The target is the signal peptidase Peptidase S26B from Pyrolobus fumarii, and the binder is a 78-residue minibinder.

Target sequence: MSILIAAVAALIIKTAWSSMGLTLVVVEGASMEPLFHSGDLVLVQHVPPQDIHVGDIIVYQGCGGKLIIHRVYLICNNGGTYCYVTWGDNNPAPDTPNMICSTCLCTLDGIYQAAVPYEKVVGKVVEAGGFIYKVPYIGALASLLRS

Starting binder: SLEEKLQQLKDYIKQIKDAVDNNDAKAGMDAINKFLDVHDEVEEILAGEYDPEFDKLHKEGRAQVKAYFDKFFGKLNQ

In silico complex, binder last:
């Protein structure tokens, strides 16, 4: 009885997450310390480009398809494409082409900064009340998602 | 050596600050790139070990890089 209720609840949750553009990402590395630590599980929502603002944290596909989670520092429009200058909270400078690869450019007064084009953005980190560090049942959630 | 690299970080941080103060965006970007090259070298030397002087210079360098971008790209944040 309880197993069937848990299975139905998991299916409902999975369906709702898919319809809302939600996904889970595991943080690797120290680039967003102290906010995020390696191993933290973060909820990410796919949103249209105009719903991403300076100060938001996004996940994008960098070089080799590596998922990178960094804060948006600047936004520009380059030829009709939204471009996001991203910067890890614990990194000394904004993200470079070596991290992003297929970049767009934000320019002002003849100087250039590499940026993430919207097409590489997976989504925006969902923050409710600032809690993100630990999902208590990562193993249980992973089992439910496999089914 | 680590001590030589730490001194180079200090020198480039000053160059970034001077470029911001002098409204020289090209000199500032050049200094930032040099700072980042040495920053990578120090991280490689330390291999994840904590060094309090490097931690201090990392934070100071980030603050000057931020001041650079705020000054020369700040209009984009409208």
């Amino acid at each position: 009885m309880s197993i069937l209720i848990a299975a139905v609840a998991a299916l409902i949750i999975k369906t709702a997450w898919s319809s809302m553009g939600l996904t889970l990402v595991v943080v690797e590395g120290a680039s967003m310390e102290p906010l995020f630590h390696s191993g933290d599980l973060v909820l990410v929502q796919h949103v249209p480009p105009q719903d991403i603002h300076v100060g938001d944290i996004i996940v994008y596909q960098g070089c080799g398809g590596k998922l990178i989670i960094h804060r948006v520092y600047l936004i520009c429009n380059n030829g009709g494409t939204y471009c996001y200058v991203t910067w890890g909270d614990n990194n000394p400078a904004p993200d470079t082409p070596n991290m992003i690869c297929s970049t767009c450019l934000c320019t002002l007064d003849g100087i250039y900064q590499a940026a993430v084009p919207y097409e590489k953005v997976v989504g925006k980190v969902v923050e409710a009340g600032g809690f993100i560090y630990k999902v208590p049942y990562i193993g249980a959630l992973a089992s439910l998602l496999r089914s | 050596s680590l001590e030589e690299k730490l001194q180079q970080l200090k020198d480039y941080i000053k160059q970034i600050k001077d470029a911001v103060d002098n409204n020289d965006a090209k000199a500032g970007m050049d200094a930032i790139n040099k700072f980042l090259d040495v920053h990578d070298e120090v991280e490689e030397i330390l291999a994840g070990e904590y060094d309090p002087e490097f931690d201090k210079l990392h934070k100071e360098g980030r603050a000057q890089v931020k001041a650079y971008f705020d000054k020369f790209f700040g209009k984009l944040n409208q």

Every structure and every outcome below is computed; nothing here has been measured at the bench, so read each effect as a model's expectation.

What happens to the starting design, the first running best, when helix 3 of the binder takes the double mutation K66R/F73K?

Prediction: binding is weaker, and the starting design remains the running best. Binder Phe73 originally lies against target Leu74, Leu108, Ile111, Tyr112 and Gln113; Lys73 keeps company only with target Tyr73. Arg66 touches the same target residues as Lys66 did, Tyr73 and Trp87. A likely reason is that a charged side chain is poorly suited to the greasy patch Phe73 covers, though the two mutations are tested together and the cost can't be divided with certainty.

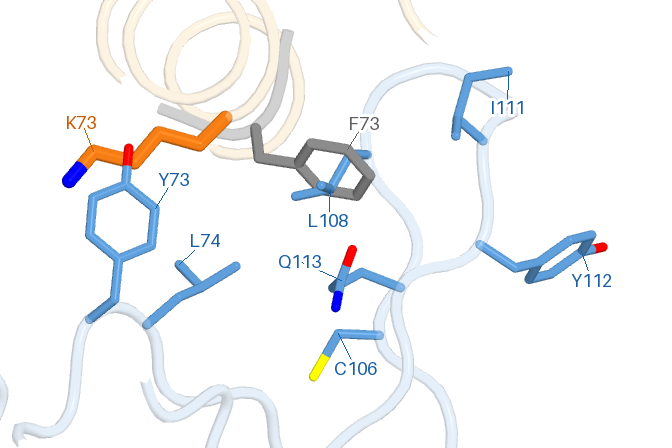
F73K on the binder, with the old side chain in gray, the new one in orange and target residues including Leu74, Leu108 and Ile111 in blue. Dashes in these pictures mark polar contacts in a single prediction; the text follows the consensus of the predictions, so the two can differ.

Does lengthening an acidic side chain on helix 2 matter, as in D40E?

Prediction: binding is about the same, so the mutation is not carried forward. Neither Asp40 nor Glu40 has a lasting contact with the target. The charge is also unchanged, which fits the flat result. The one difference is at a distance, where binder Phe73 loses its contact with target Leu108.

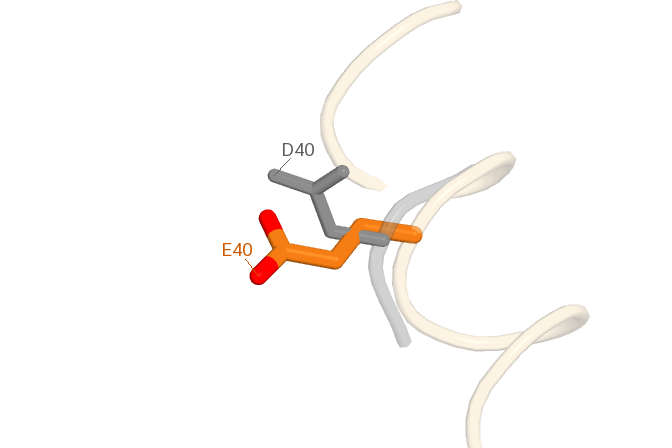
D40E on the binder, with no target residue close enough to be drawn.

On helix 3, can two lysines give up their positive charge, through K66E/K75Q?

Prediction: binding is essentially unchanged, and the running best stays as it was. Glu66 still rests against target Tyr73 and Trp87, just as Lys66 did. Gln75 only grazes target Leu108, where Lys75 made a steadier contact. Elsewhere, binder Arg62 loses its contact with target Asp89, and Phe73 loses Leu108. The preserved contacts at position 66 may account for the small effect, but as the mutations come as a pair, one could be masking the other.

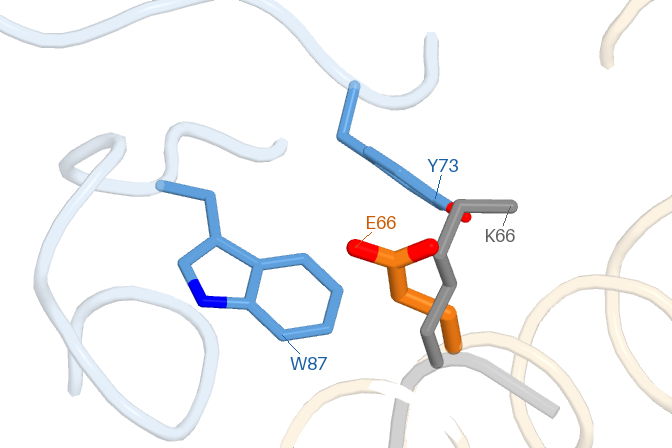
K66E on the binder, beside target Tyr73 and Trp87.

What if two phenylalanines on helix 3 change at once, in F69Y/F73L?

Prediction: binding is stronger, and this double mutant becomes the running best. Phe69 touches target Pro94 and Gln113; Tyr69 keeps both, adds target Tyr73 and forms a hydrogen bond to Gln113. Leu73 keeps target Leu108 and Ile111 but gives up the other contacts of Phe73. Nearby, the backbone of binder Asp70 gains a hydrogen bond to target Tyr73, and the Asn77 side chain gains one to the backbone of target Ile75. The added polar group of Tyr69 plausibly helps beside Gln113, but the pair shares the credit.

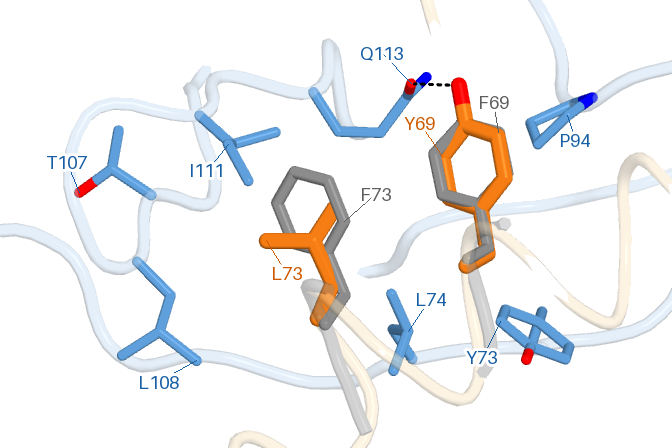
F69Y and F73L on the binder, with target residues including Tyr73, Leu108, Ile111 and Gln113.

Is the hydroxyl group of binder Tyr68, on helix 3, worth keeping, or does Y68F do as well?

Prediction: binding is about the same, and the mutation is left out. Tyr68 makes only light contact with target Ile111, and so does Phe68. Around it, binder Leu73 gains target Thr107 while Phe72 loses Ile111. The likely inference is that the hydroxyl does little here, since the aromatic ring is kept and so is its slight contact.

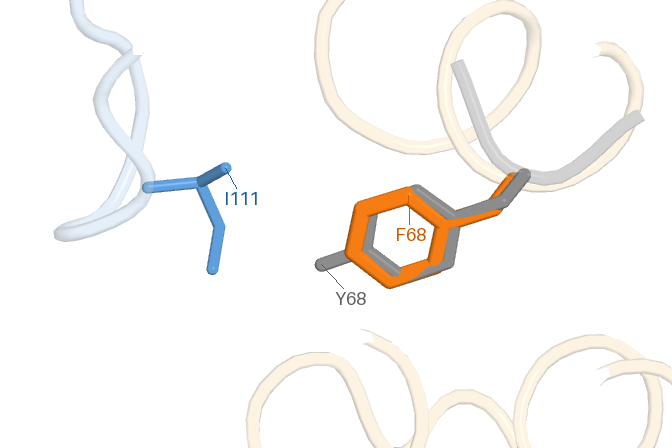
Y68F on the binder, near target Ile111.

How does helix 2 respond to H39K, which trades an aromatic ring for a long charged chain?

Prediction: binding is weaker, so His39 stays in the running best. Both His39 and Lys39 sit against target Pro92, and binder Arg62 even picks up a contact with the same proline. The listed contacts therefore don't explain the loss.

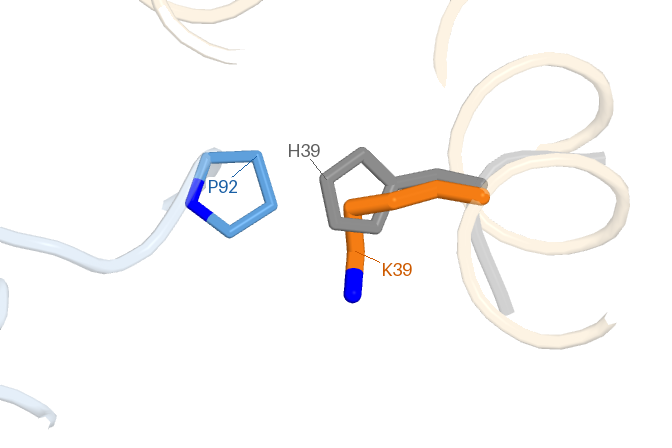
H39K on the binder, beside target Pro92.

What follows from E53L/V65T, two mutations on helix 3, one making a side chain greasy and the other making one more polar?

Prediction: binding is far weaker, and neither mutation is kept. Glu53 has no steady contact with the target, whereas Val65 lies against target Trp87 and Ala93. For the double mutant, the model can't settle on a trustworthy arrangement of the two proteins, so there are no new contacts to compare. Thr65 is more polar than valine and may suit that greasy spot less well, but the pair leaves the cause open.

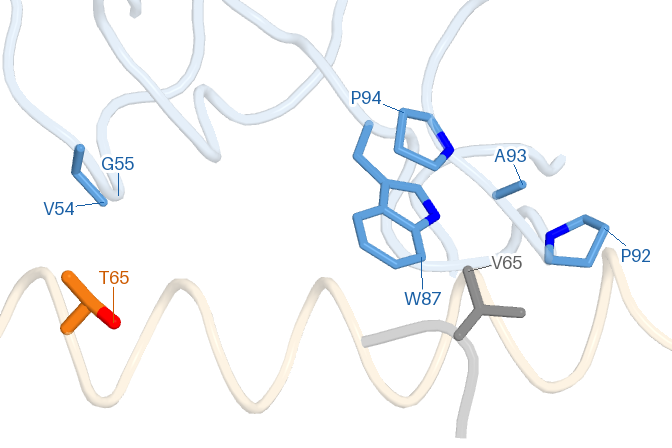
V65T on the binder, with the variant laid onto the earlier design's pose near target Trp87, Pro92 and Ala93.

Can the far end of helix 3 accept F72V/N77L, a smaller greasy side chain and a polar one turned greasy?

Prediction: binding is weaker, and the running best is unchanged. Val72 still touches target Ile111, as Phe72 does. Asn77, by contrast, hydrogen-bonds through its side chain to the backbone of target Tyr73 and Ile75 and rests on Leu74, while Leu77 keeps no steady contact. Leucine's side chain can't form hydrogen bonds, a probable part of the loss, although F72V may contribute too.

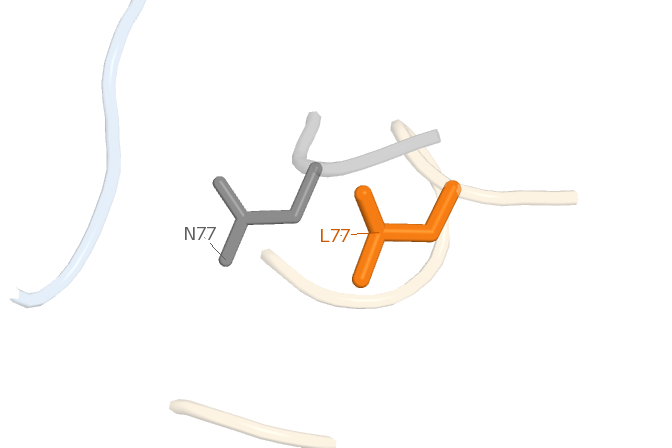
N77L on the binder, with the old binder laid onto the new pose and no target residue close enough to be drawn.

Next comes a pair spanning two helices, L36I on helix 2 and R62Y on helix 3: does the interface tolerate it?

Prediction: binding is weaker, and both original residues remain. Arg62 touches target Trp87 and Asp89, and its side chain hydrogen-bonds to the backbone of Gly88, Asp89 and Asn91. Tyr62 retains only the Trp87 contact. Ile36 holds on to target Ala93 but loses Pro92, which binder Phe35 now touches instead. The vanished hydrogen bonds of Arg62 are the likelier reason, though this round can't separate the two mutations.

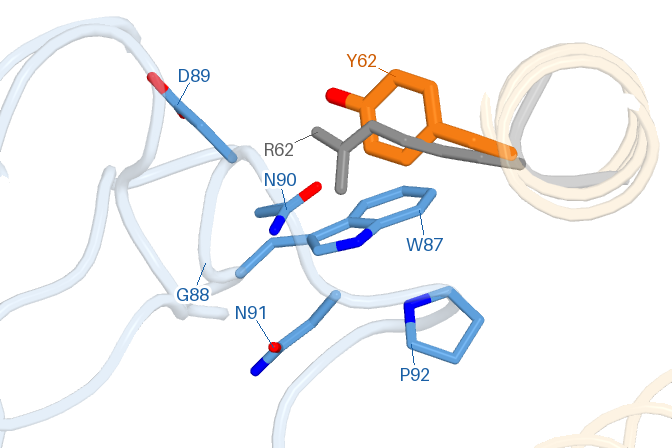
R62Y on the binder, with target residues including Trp87, Gly88, Asp89 and Asn91.

Would a much larger aromatic side chain be welcome on helix 3 alongside a polar neighbor, as in L73W/L76N?

Prediction: binding is far weaker, and the pair is dropped. Trp73 touches more of the target than Leu73 did, adding Leu74, Cys106, Thr107 and Gln113 to Leu108 and Ile111. Meanwhile Asn76 gives up the contacts of Leu76 with target Leu74 and Cys106 and merely skims Leu108. Binder Ala25 and Lys66 also lose contacts, as does the backbone hydrogen bond from Asp70. The extra bulk may disturb its surroundings, but the polar Asn76 could be to blame as well.

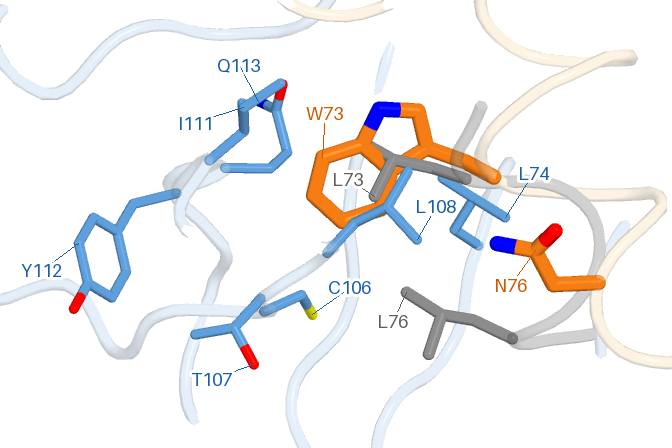
L73W and L76N on the binder, with target residues including Leu74, Cys106, Leu108 and Ile111.

Does Q64V, a polar-to-greasy mutation on helix 3, make a difference?

Prediction: binding is about the same, and Gln64 stays. Neither Gln64 nor Val64 has a lasting contact with the target, and no other contact shifts. A side chain that doesn't meet the target has little obvious way to alter binding directly, which agrees with this result.

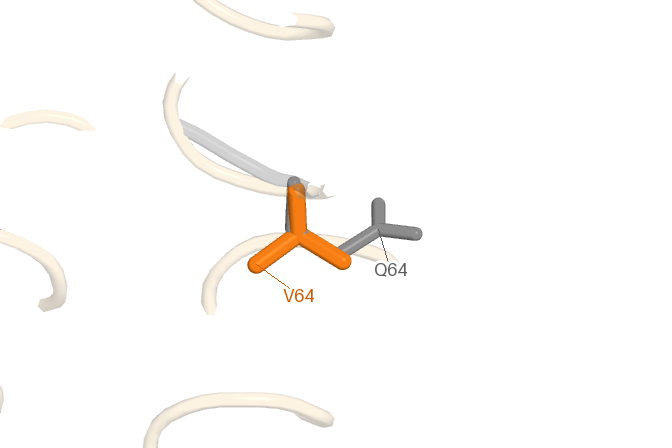
Q64V on the binder, with no target residue close enough to be drawn.

Position 73 on helix 3 is now changed alone: what does L73Q do?

Prediction: binding is far weaker, and Leu73 is retained. Leu73 rests on target Leu108 and Ile111; Gln73 keeps only Ile111. Binder Ala25 and Phe72 lose their own contacts with Ile111, and Lys66 loses Tyr73, despite new contacts from Arg62 to Pro92 and from Tyr69 to Trp87. As this is a single mutation, the loss belongs to it, and the probable reason is a polar side chain placed against a greasy surface.

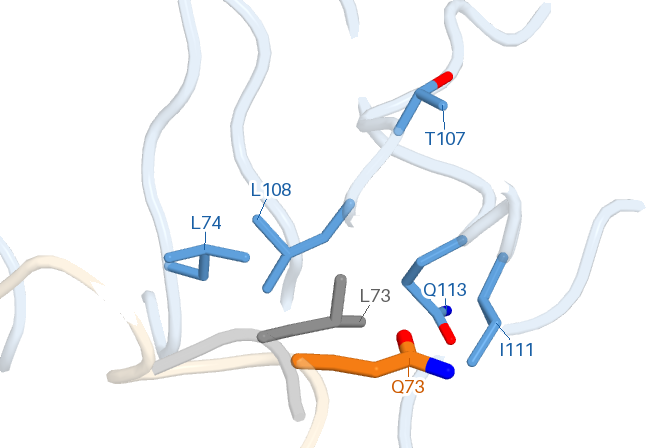
L73Q on the binder, with target residues including Leu74, Leu108 and Ile111.

What does a larger ring on helix 3 bring, with Y68W as the only mutation?

Prediction: binding is stronger, and Trp68 joins the running best. Where Tyr68 only skimmed target Ile111, Trp68 rests firmly against it. Binder Tyr69 also gains target Trp87 and Leu73 gains Gln113, while Ala25 loses Ile111. The bigger greasy surface of tryptophan is a reasonable explanation, and the gain belongs to this mutation alone.

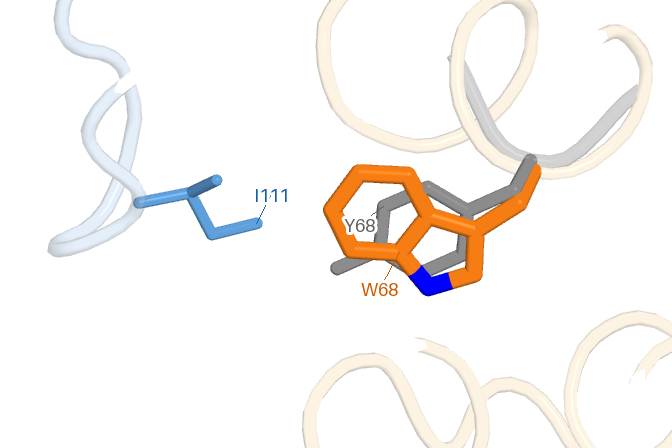
Y68W on the binder, beside target Ile111.

Does tryptophan also suit the nearby helix 3 position 66, through K66W?

Prediction: binding is weaker, so Lys66 remains in the running best. Trp66 meets the same target residues as Lys66, Tyr73 and Trp87. Around it, however, binder Tyr69 loses its contact with target Tyr73, and Asp70 loses both its hydrogen bonds to that residue. Arg62 gains one there, which doesn't make up the difference. Trp66 may simply be too bulky for its neighbors to keep their places.

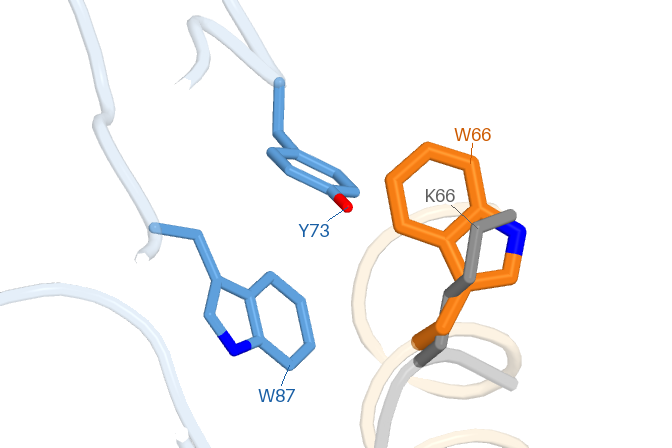
K66W on the binder, beside target Tyr73 and Trp87.

What if the tryptophan moves along helix 3, leaving position 68 and arriving at 73, in W68Y/L73W?

Prediction: binding is far weaker, and the mutations are rejected. Tyr68 returns to a slight touch on target Ile111. Trp73 again gathers many contacts, including Leu74, Cys106, Thr107 and Tyr112, and binder Lys75 gains a salt bridge with target Asp109. Yet His58 loses a hydrogen bond to Asn90, and the Asp70 backbone loses its bond to Tyr73. W68Y alone would only restore the earlier running best, so L73W probably adds a cost of its own, perhaps through its bulk.

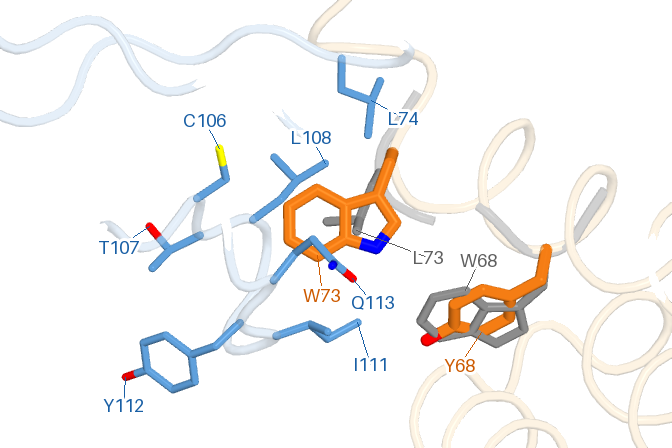
W68Y and L73W on the binder, with target residues including Leu74, Leu108, Ile111 and Tyr112.

Can helix 2 take a proline while helix 3 takes a lysine, as in L36P/N77K?

Prediction: binding is weaker, and Leu36 and Asn77 both stay. Pro36 keeps target Ala93 but loses Pro92. Lys77 still touches target Leu74 and hydrogen-bonds to Tyr73, but the side-chain bonds of Asn77 to the backbone of Tyr73 and Ile75 are gone. Binder Tyr69 also loses Tyr73 and Trp87. Proline generally fits badly inside a helix, a likely contributor, but the share of each mutation is unknown.

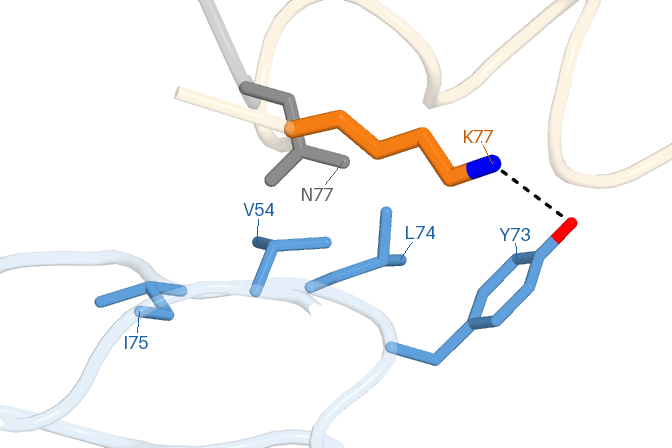
N77K on the binder, with target residues including Tyr73, Leu74 and Ile75.

On helix 3, how does the running best fare with H58L/V65F, two mutations toward greasier side chains?

Prediction: binding is far weaker, and neither mutation is adopted. His58 hydrogen-bonds to target Asn90, including its backbone, and touches Asn91 and Pro92; Leu58 just brushes Pro92. Phe65 keeps the contacts of Val65 with target Trp87 and Ala93 and adds Pro92, while binder Leu36 loses that proline and Lys66 loses Trp87. The missing hydrogen bonds of His58 are a plausible cause, but the larger Phe65 can't be ruled out.

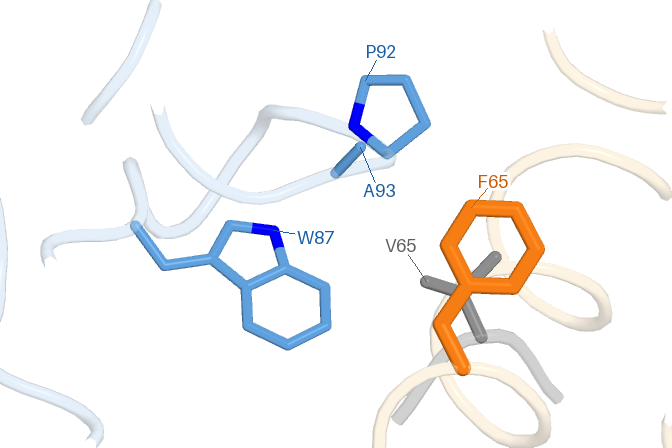
V65F on the binder, beside target Trp87, Pro92 and Ala93.

The overall best is the starting design with F69Y/F73L and Y68W, and its predicted binding is far stronger than that of the start.

Final binder: SLEEKLQQLKDYIKQIKDAVDNNDAKAGMDAINKFLDVHDEVEEILAGEYDPEFDKLHKEGRAQVKAWYDKFLGKLNQ

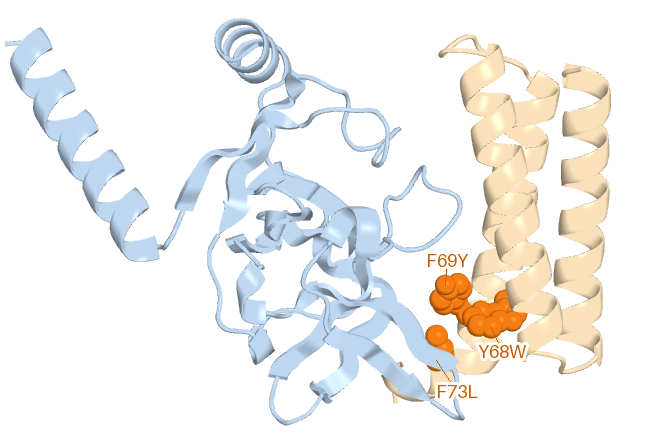
The whole final complex, with the target in pale blue, the binder in pale orange and the side chains that differ from the start as orange spheres.

What, then, does this target want from a binder? The predictions favor a helix 3 that carries most of the interface, with helix 2 adding contacts at target Pro92 and Ala93. Against target Leu108 and Ile111, they favor a greasy side chain of moderate size at binder position 73. Leucine serves there; glutamine alone is far weaker, and lysine and tryptophan both appear only in losing pairs. At 68, a large aromatic side chain is favored, with tryptophan ahead of tyrosine, and phenylalanine about level with tyrosine. Tyr69 looks useful beside Gln113, though its gain arrived together with F73L.

Along the target's loops and strand edge, the predictions favor side chains that can hydrogen-bond: His58 near Asn90, Arg62 near Gly88 to Asn91, and Asn77 near Tyr73 and Ile75. Every replacement tried at these positions weakens predicted binding, but always in a pair, so the size of each contribution is uncertain. Val65 seems to want to stay small and greasy, with the same caution. Position 66 tolerates glutamate, at least alongside K75Q, but not tryptophan. On helix 2, His39 is favored over lysine, and Leu36 over isoleucine or proline, although the evidence at 36 comes only from pairs.

The things to avoid are polar or charged side chains facing the greasy patch, extra bulk where neighbors are already well placed, and the loss of hydrogen bonds to the loops. Counting contacts is not enough, since Trp73 gains many and still fares badly in both of its pairs. Positions 40 and 64, which don't touch the target, make little difference in the mutations tried.